The starting design was an antibody Fv set against a mostly helical face of a winged helix-turn-helix domain-containing protein from Bacteroidales. All structures here were predicted, and every binding outcome was computed from them rather than measured.

Target sequence, possibly one domain of the protein: MKEKIGTNAGIIWTYLDAEGSKSLKEIKKACKLTEKDMYAALGWLAREGKIAFNELKDDLQVVLL

Starting design: VH: QVQLVQSGAEVKKPGASVKVSCKAFGYTFTKYNIHWVRQAPGQGLEWVGWINPILNKTNYAQKFQGRVTMTRDTSISTAYMELSRLRSDDTAVYYCARQKLGSRDFDIWGQGTMVTVSS VL: DIQMTQSPSSVSASVGDRVTIACRASESIGDDLNWYQQRPGKAPQLLIYAASNLQSGVPSRFSGSGSGTDFTLTINSLQPEDFATYYCQQNRNGLATFGGGTKLEIK

Folding the sequences together gives this model.
Amino acid sequence: MKEKIGTNAGIIWTYLDAEGSKSLKEIKKACKLTEKDMYAALGWLAREGKIAFNELKDDLQVVLL
Amino acid sequence: QVQLVQSGAEVKKPGASVKVSCKAFGYTFTKYNIHWVRQAPGQGLEWVGWINPILNKTNYAQKFQGRVTMTRDTSISTAYMELSRLRSDDTAVYYCARQKLGSRDFDIWGQGTMVTVSS
Amino acid sequence: DIQMTQSPSSVSASVGDRVTIACRASESIGDDLNWYQQRPGKAPQLLIYAASNLQSGVPSRFSGSGSGTDFTLTINSLQPEDFATYYCQQNRNGLATFGGGTKLEIK
Repeated sequence: MKEKIGTNAGIIWTYLDAEGSKSLKEIKKACKLTEKDMYAALGWLAREGKIAFNELKDDLQVVLL
Repeated sequence: QVQLVQSGAEVKKPGASVKVSCKAFGYTFTKYNIHWVRQAPGQGLEWVGWINPILNKTNYAQKFQGRVTMTRDTSISTAYMELSRLRSDDTAVYYCARQKLGSRDFDIWGQGTMVTVSS
Repeated sequence: DIQMTQSPSSVSASVGDRVTIACRASESIGDDLNWYQQRPGKAPQLLIYAASNLQSGVPSRFSGSGSGTDFTLTINSLQPEDFATYYCQQNRNGLATFGGGTKLEIK
């Protein structure tokens, strides 16, 4: 689990760095993650201070810091 | 020991293609992006692009769009760069280098592969 | 794309000298600036990451400073093995770029 979370965090980071800020729906689709795996990886990135969140009407936007 | 080992030197004619391999040892291949960087004789470093080995996602410098293809085989921990429609100014040493996911630096480099394009 | 301008293009110096190499980014990159050393005929090696952090095994006579657009590599008390080419590099937005390099030669 720990290795999987870190790997998924790196995948999301790489995607956001290349493509800019993205919604959770966009991240899930582009990174080919389950919702559970995506949130675990986002938690990892948030704990490391790598991302912030902006609220959208029906979603969240993830921004690299 | 952590290392990247590249395929041997290539001599090609203009218009041909070349495919360089980069095999990873001593670390978990899927935890790093692989970048390709070239250096023409007597010149500086020029970034070509990267591949993320999990998603098979790539990003290329604009100069190489349409001529470069980066691939990988995760079962043998190997990345590849193929450059097509070669011309004499593609003569260079081609390096692979790894980037830890979440970092920006290239901490381990391959030994380089000389590609010579001559008529 | 973020352009990296490195100066000087070459430096002639003696063992024991202090050398400073500059790197400028075309837009702010925070502290996301890396330095590499390349000895003749060898692959580049990471020297400094995130502007000021020495990579493991790098002698303390090397130091990096700067943030935003202006960065400096300093070598205190040059040694014979330091005569090499130095490159700065940034890697933001999924696009990496290198400075043009600074060749450090023995006087």

Binder residues carry H: or L: for the heavy or light chain, and target residues have no prefix. Numbering is sequential along each chain.

In CDR-H1, H:K31 lay against E3. In CDR-H2, H:W50 covered T14 and A18, H:I54 met I11, H:L55 met I11 and C31, and H:K57 formed a salt bridge with E19. In CDR-H3, H:L101 rested on G10, the H:G102 backbone hydrogen-bonded to K50, and H:R104 lay against W13 while pairing with D17. The backbones of L:N93 and L:G94 in CDR-L3 also bonded to D17.

## Variant 1

H:L101→P was predicted to bind more tightly and became the parent sequence, the base for subsequent substitutions. Proline rested on G10 just as leucine had, so that contact did not explain the gain. Its ring may have restrained CDR-H3 usefully in this background.

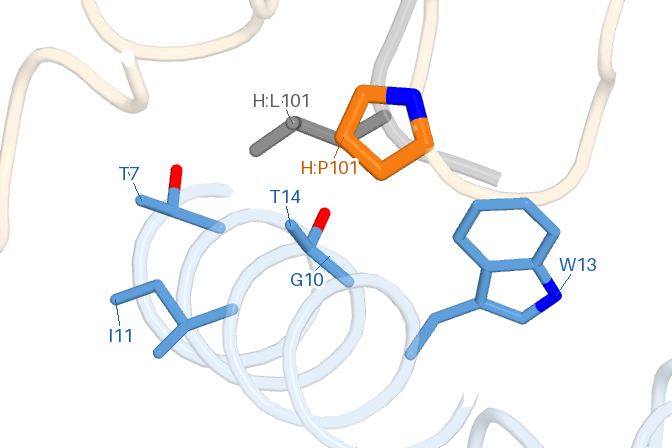
H:L101→P near G10, W13 and T14, with the old side chain gray, the new one orange and target residues blue. The close-ups each come from a single predicted structure, whose polar contacts are dashed; the text goes by what most predictions agree on, which may be fewer bonds.

## Variant 2

With H:L55→I, predicted affinity fell sharply. Leucine had contacted I11, C31 and K32, whereas isoleucine met Y15 and E19 in a shifted pose. CDR-H1 gained packing against T7 and G10 but lost the H:K31 salt bridge to E3 and the H:N33 hydrogen bond to T14. Branching nearer the backbone may have fitted the original site poorly.

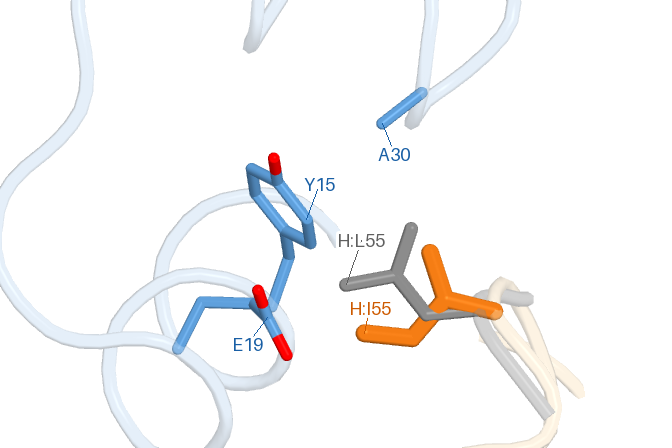
H:L55→I near Y15, E19 and A30, with the old binder laid onto the new pose.

## Variant 3

H:G102→Y was strongly disfavored by the calculation. Tyrosine packed against A9, G10, W13 and L45 and hydrogen-bonded to the G6 backbone. However, the backbone bond to K50 disappeared, as did the contacts of H:N33 with T14 and H:P101 with G10. Making room for the ring probably cost more than its packing returned.

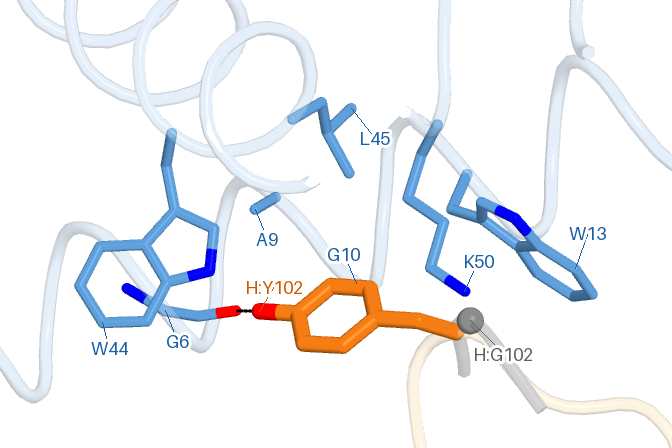
H:G102→Y among G6, A9, G10, W13, L45 and K50.

## Variant 4

Together, H:N33→I, H:L55→I and L:N91→T were predicted to bind far more weakly. The original residues had bonded to T14, packed around C31 and grazed D17, respectively. No reliable pose emerged for the variant, though H:L55→I had already been costly alone.

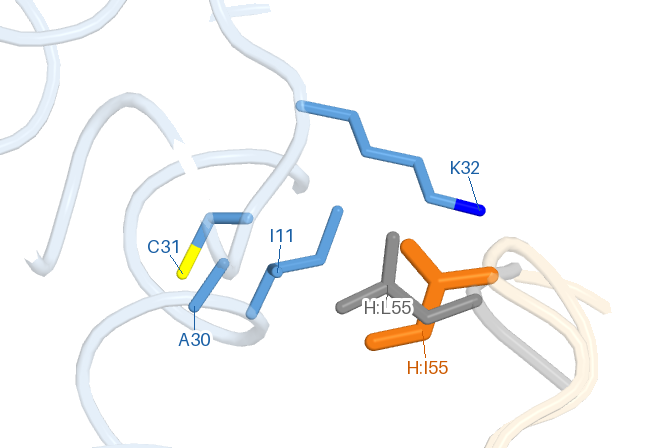
H:L55→I near I11, C31 and K32, overlaid on the parent's pose.

## Variant 5

Predicted affinity dropped steeply with H:S103→T in CDR-H3. Serine had only brushed W13; threonine brushed W13 and K50, and H:W50 gained packing against A18. These small changes did not account for the loss.

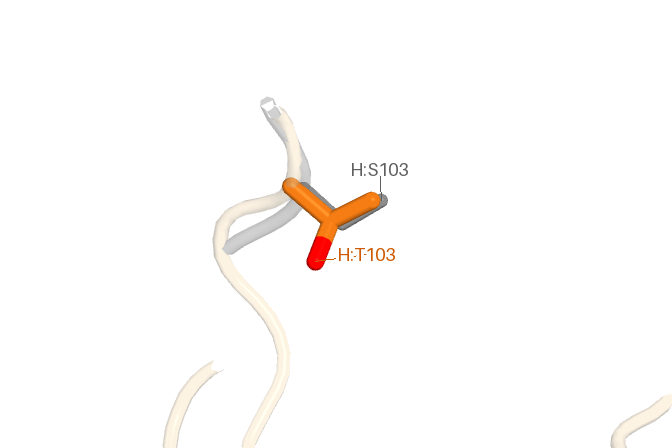
H:S103→T, with no target residue close enough to be drawn.

## Variant 6

The calculation heavily disfavored H:N33→I combined with H:I54→L and L:N91→T. The substitutions removed the amide bonded to T14, reshaped the side chain on I11 and altered a marginal neighbor of D17. Without a dependable pose, the loss could not be traced to any one of them.

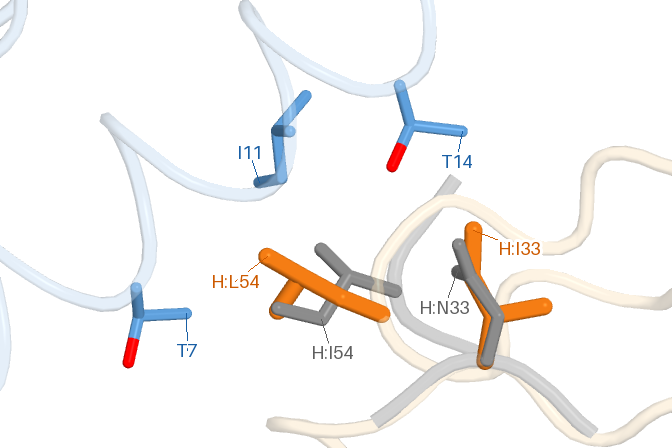
H:N33→I and H:I54→L near T7, I11 and T14, overlaid on the parent's pose.

## Variant 7

H:K31→N, H:Q99→N and the reversion H:P101→L gave much weaker predicted binding. H:N31 traded the E3 salt bridge for a hydrogen bond to T7, H:N99 lost a glancing contact with W13, and H:L101 still covered G10. The bonds from H:N33 to T14 and H:G102 to K50 also vanished, which may have contributed.

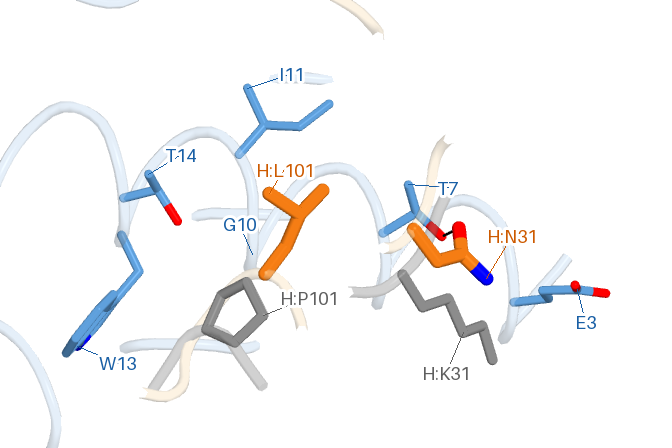
H:P101→L and H:K31→N beside E3, T7, G10 and W13.

## Variant 8

H:R104→Y lowered predicted affinity greatly and left the binder's placement uncertain. Arginine had offered both a long side chain for W13 and a positive charge for D17. Tyrosine cannot form that salt bridge, a likely reason for the loss.

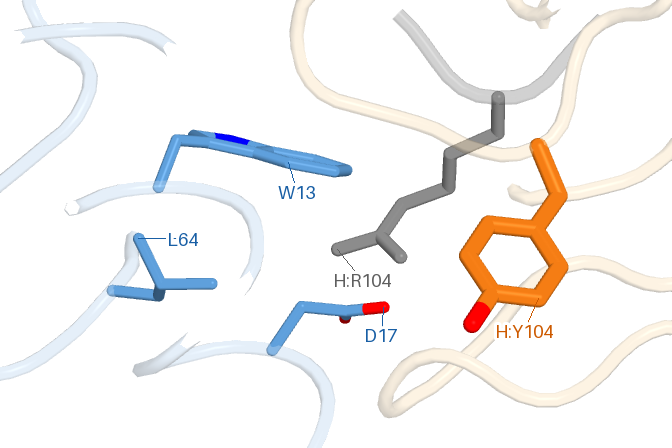
H:R104→Y near W13, D17 and L64, overlaid on the parent's pose.

## Variant 9

The L:G94→R variant was predicted to bind far more weakly and could not be placed with confidence. Glycine had bonded to D17 through its backbone. Although arginine complements an acidic patch in charge, its bulk may have prevented such a close approach.

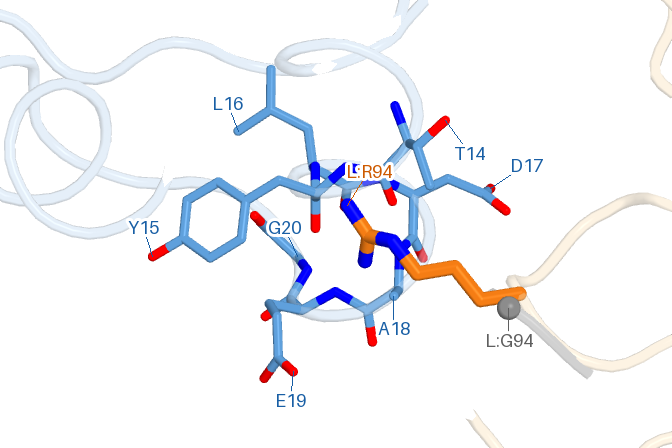
L:G94→R near D17, A18 and E19, overlaid on the parent's pose.

## Variant 10

With H:K31→N, H:N33→I and H:N52→L, predicted affinity rose, and all three joined H:P101 in the parent sequence. H:N31 left E3 to pack against and hydrogen-bond with T7. At T14, the H:N33 hydrogen bond and a faint H:N52 contact gave way to packing by isoleucine and leucine, while H:L55 lost contact with C31.

Threonine carries a methyl group as well as a hydroxyl, so a nonpolar surround plausibly suited T14. The gain belonged to the combination, since H:K31→N and H:N33→I had each appeared in disfavored variants.

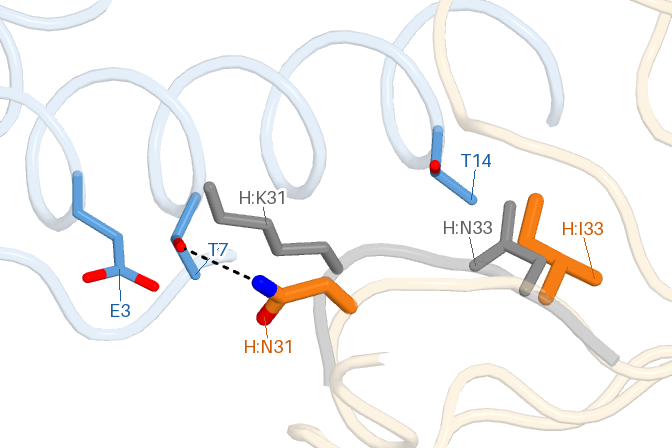
H:K31→N and H:N33→I beside E3, T7 and T14.

## Variant 11

H:I54→F with L:N93→H and L:G94→N was strongly disfavored by the calculation. Phenylalanine reached beyond I11 to Y15 and C31, and the pose moved. L:N94 bonded to D17, but L:H93 made no lasting contact. H:N31 moved from T7 to I11, H:L55 picked up Y15 and E19, and H:W50 left T14. The new packing apparently did not repay these losses.

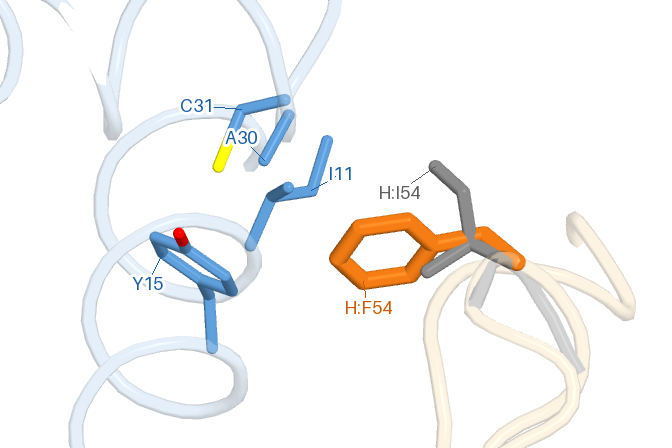
H:I54→F near I11, Y15 and C31, with the old binder laid onto the new pose.

## Variant 12

H:L52→V caused a large fall in predicted affinity. The shorter valine scarcely reached T14, and packing was also lost between H:W50 and T14 and between H:N31 and T7. This suggested that the position needed leucine's reach as well as its nonpolar character.

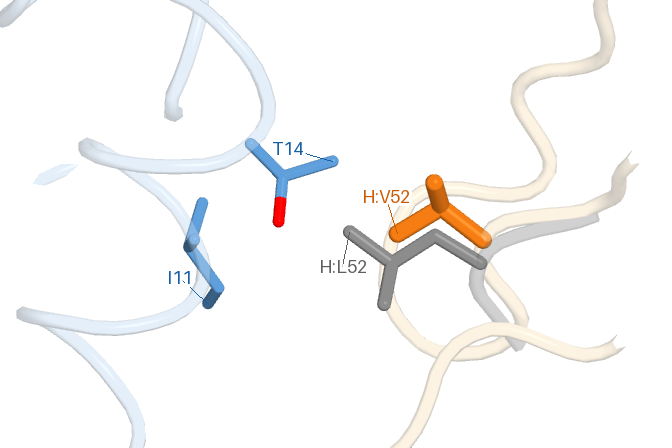
H:L52→V beside I11 and T14.

## Variant 13

A variant carrying H:T28→I, H:G102→F and L:N93→R was predicted to bind much more weakly. H:I28 lost a marginal contact with E3, and L:R93 only skimmed D17 and A18, without the former backbone bond. H:F102 exchanged the K50 bond for packing against A9, G10, W13, W44 and L45.

H:L55 regained C31, but H:N31, H:W50 and H:P101 lost their packing. The resemblance to H:G102→Y suggested that the ring was again disruptive, although its effect was not isolated.

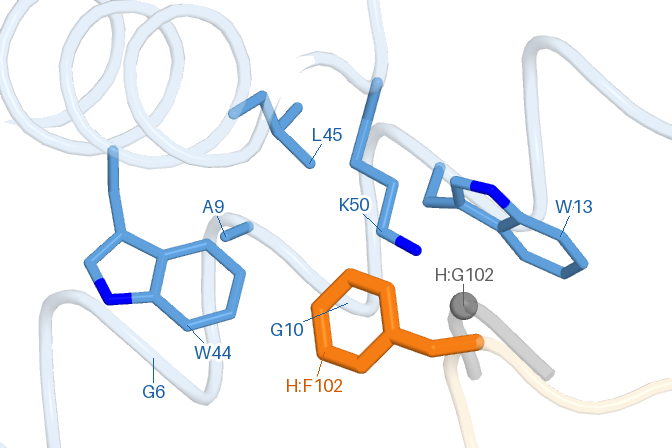
H:G102→F among A9, G10, W13, W44, L45 and K50.

## Variant 14

Predicted affinity fell with H:I33→Q. Glutamine still packed against T14, and H:L55 regained C31, so no lost contact explained the result. A flexible polar side chain may have covered T14 less effectively than isoleucine.

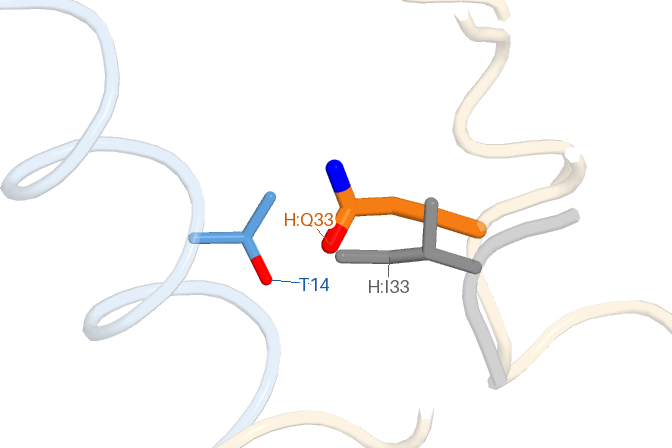
H:I33→Q beside T14.

## Variant 15

The calculation strongly disfavored L:R92→H and yielded no trustworthy pose. Arginine had made only slight contact with D17, too little to explain the loss. Its charge, or its support of CDR-L3, may have mattered.

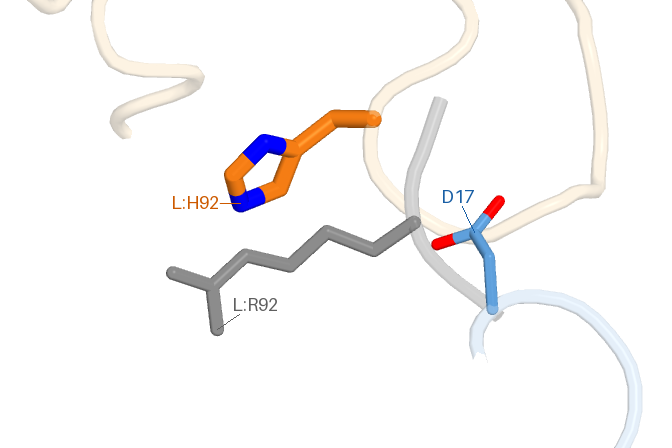
L:R92→H beside D17.

## Variant 16

The reversion H:P101→L left predicted affinity about unchanged, and the parent sequence kept proline. Both residues rested on G10. Packing by H:N31 at T7 and by H:W50 and H:L52 at T14 was lost, while H:L55 gained C31 and K32 and H:K57 packed against E19. Proline's earlier advantage thus seemed to depend on the surrounding sequence.

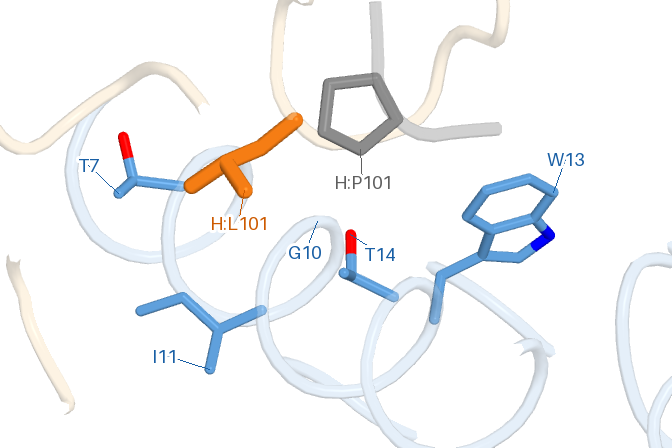
H:P101→L near T7, G10, W13 and T14.

## Variant 17

H:Q99→I was predicted to bind far more weakly, with no reliable placement on the target. Glutamine had merely grazed W13, so direct contacts offered little explanation. It may instead have helped shape CDR-H3.

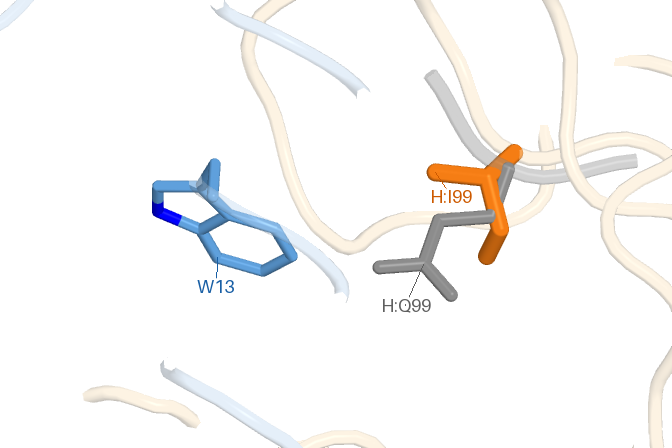
H:Q99→I near W13, overlaid on the parent's pose.

## The final design and the target's preferences

Variant 10 was the best design overall, carrying H:K31→N, H:N33→I, H:N52→L and H:L101→P. It was predicted to bind much more tightly than the starting design, with moderate confidence in the modelled interface.

Final design: VH: QVQLVQSGAEVKKPGASVKVSCKAFGYTFTNYIIHWVRQAPGQGLEWVGWILPILNKTNYAQKFQGRVTMTRDTSISTAYMELSRLRSDDTAVYYCARQKPGSRDFDIWGQGTMVTVSS VL: DIQMTQSPSSVSASVGDRVTIACRASESIGDDLNWYQQRPGKAPQLLIYAASNLQSGVPSRFSGSGSGTDFTLTINSLQPEDFATYYCQQNRNGLATFGGGTKLEIK

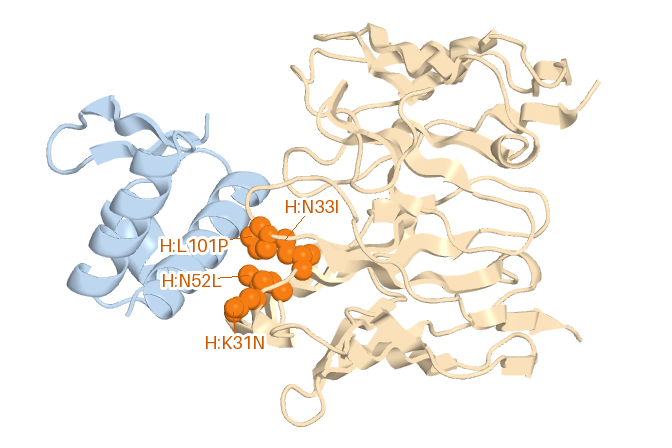
The final complex, with the target pale blue, the binder pale orange and side chains that differ from the start as orange spheres.

The predictions favored nonpolar cover along the target's helical face: H:I33, H:W50 and H:L52 around T14, H:I54 and H:L55 on I11, and proline or leucine at H:101 over G10. Polar contacts framed that patch. H:N31 bonded to T7, H:K57 paired with E19, and the H:G102 backbone held K50. H:R104 spanned W13 and D17, which also received backbone bonds from L:N93 and L:G94.

The predictions disfavored bulky replacements for the glycines at H:102 and L:94, tyrosine at H:104, valine at H:52, isoleucine at H:55 and glutamine at H:33. They also favored keeping H:Q99, H:S103 and L:R92, although these hardly touched the target. Added aromatic packing was not rewarded where existing backbone hydrogen bonds were lost along with it.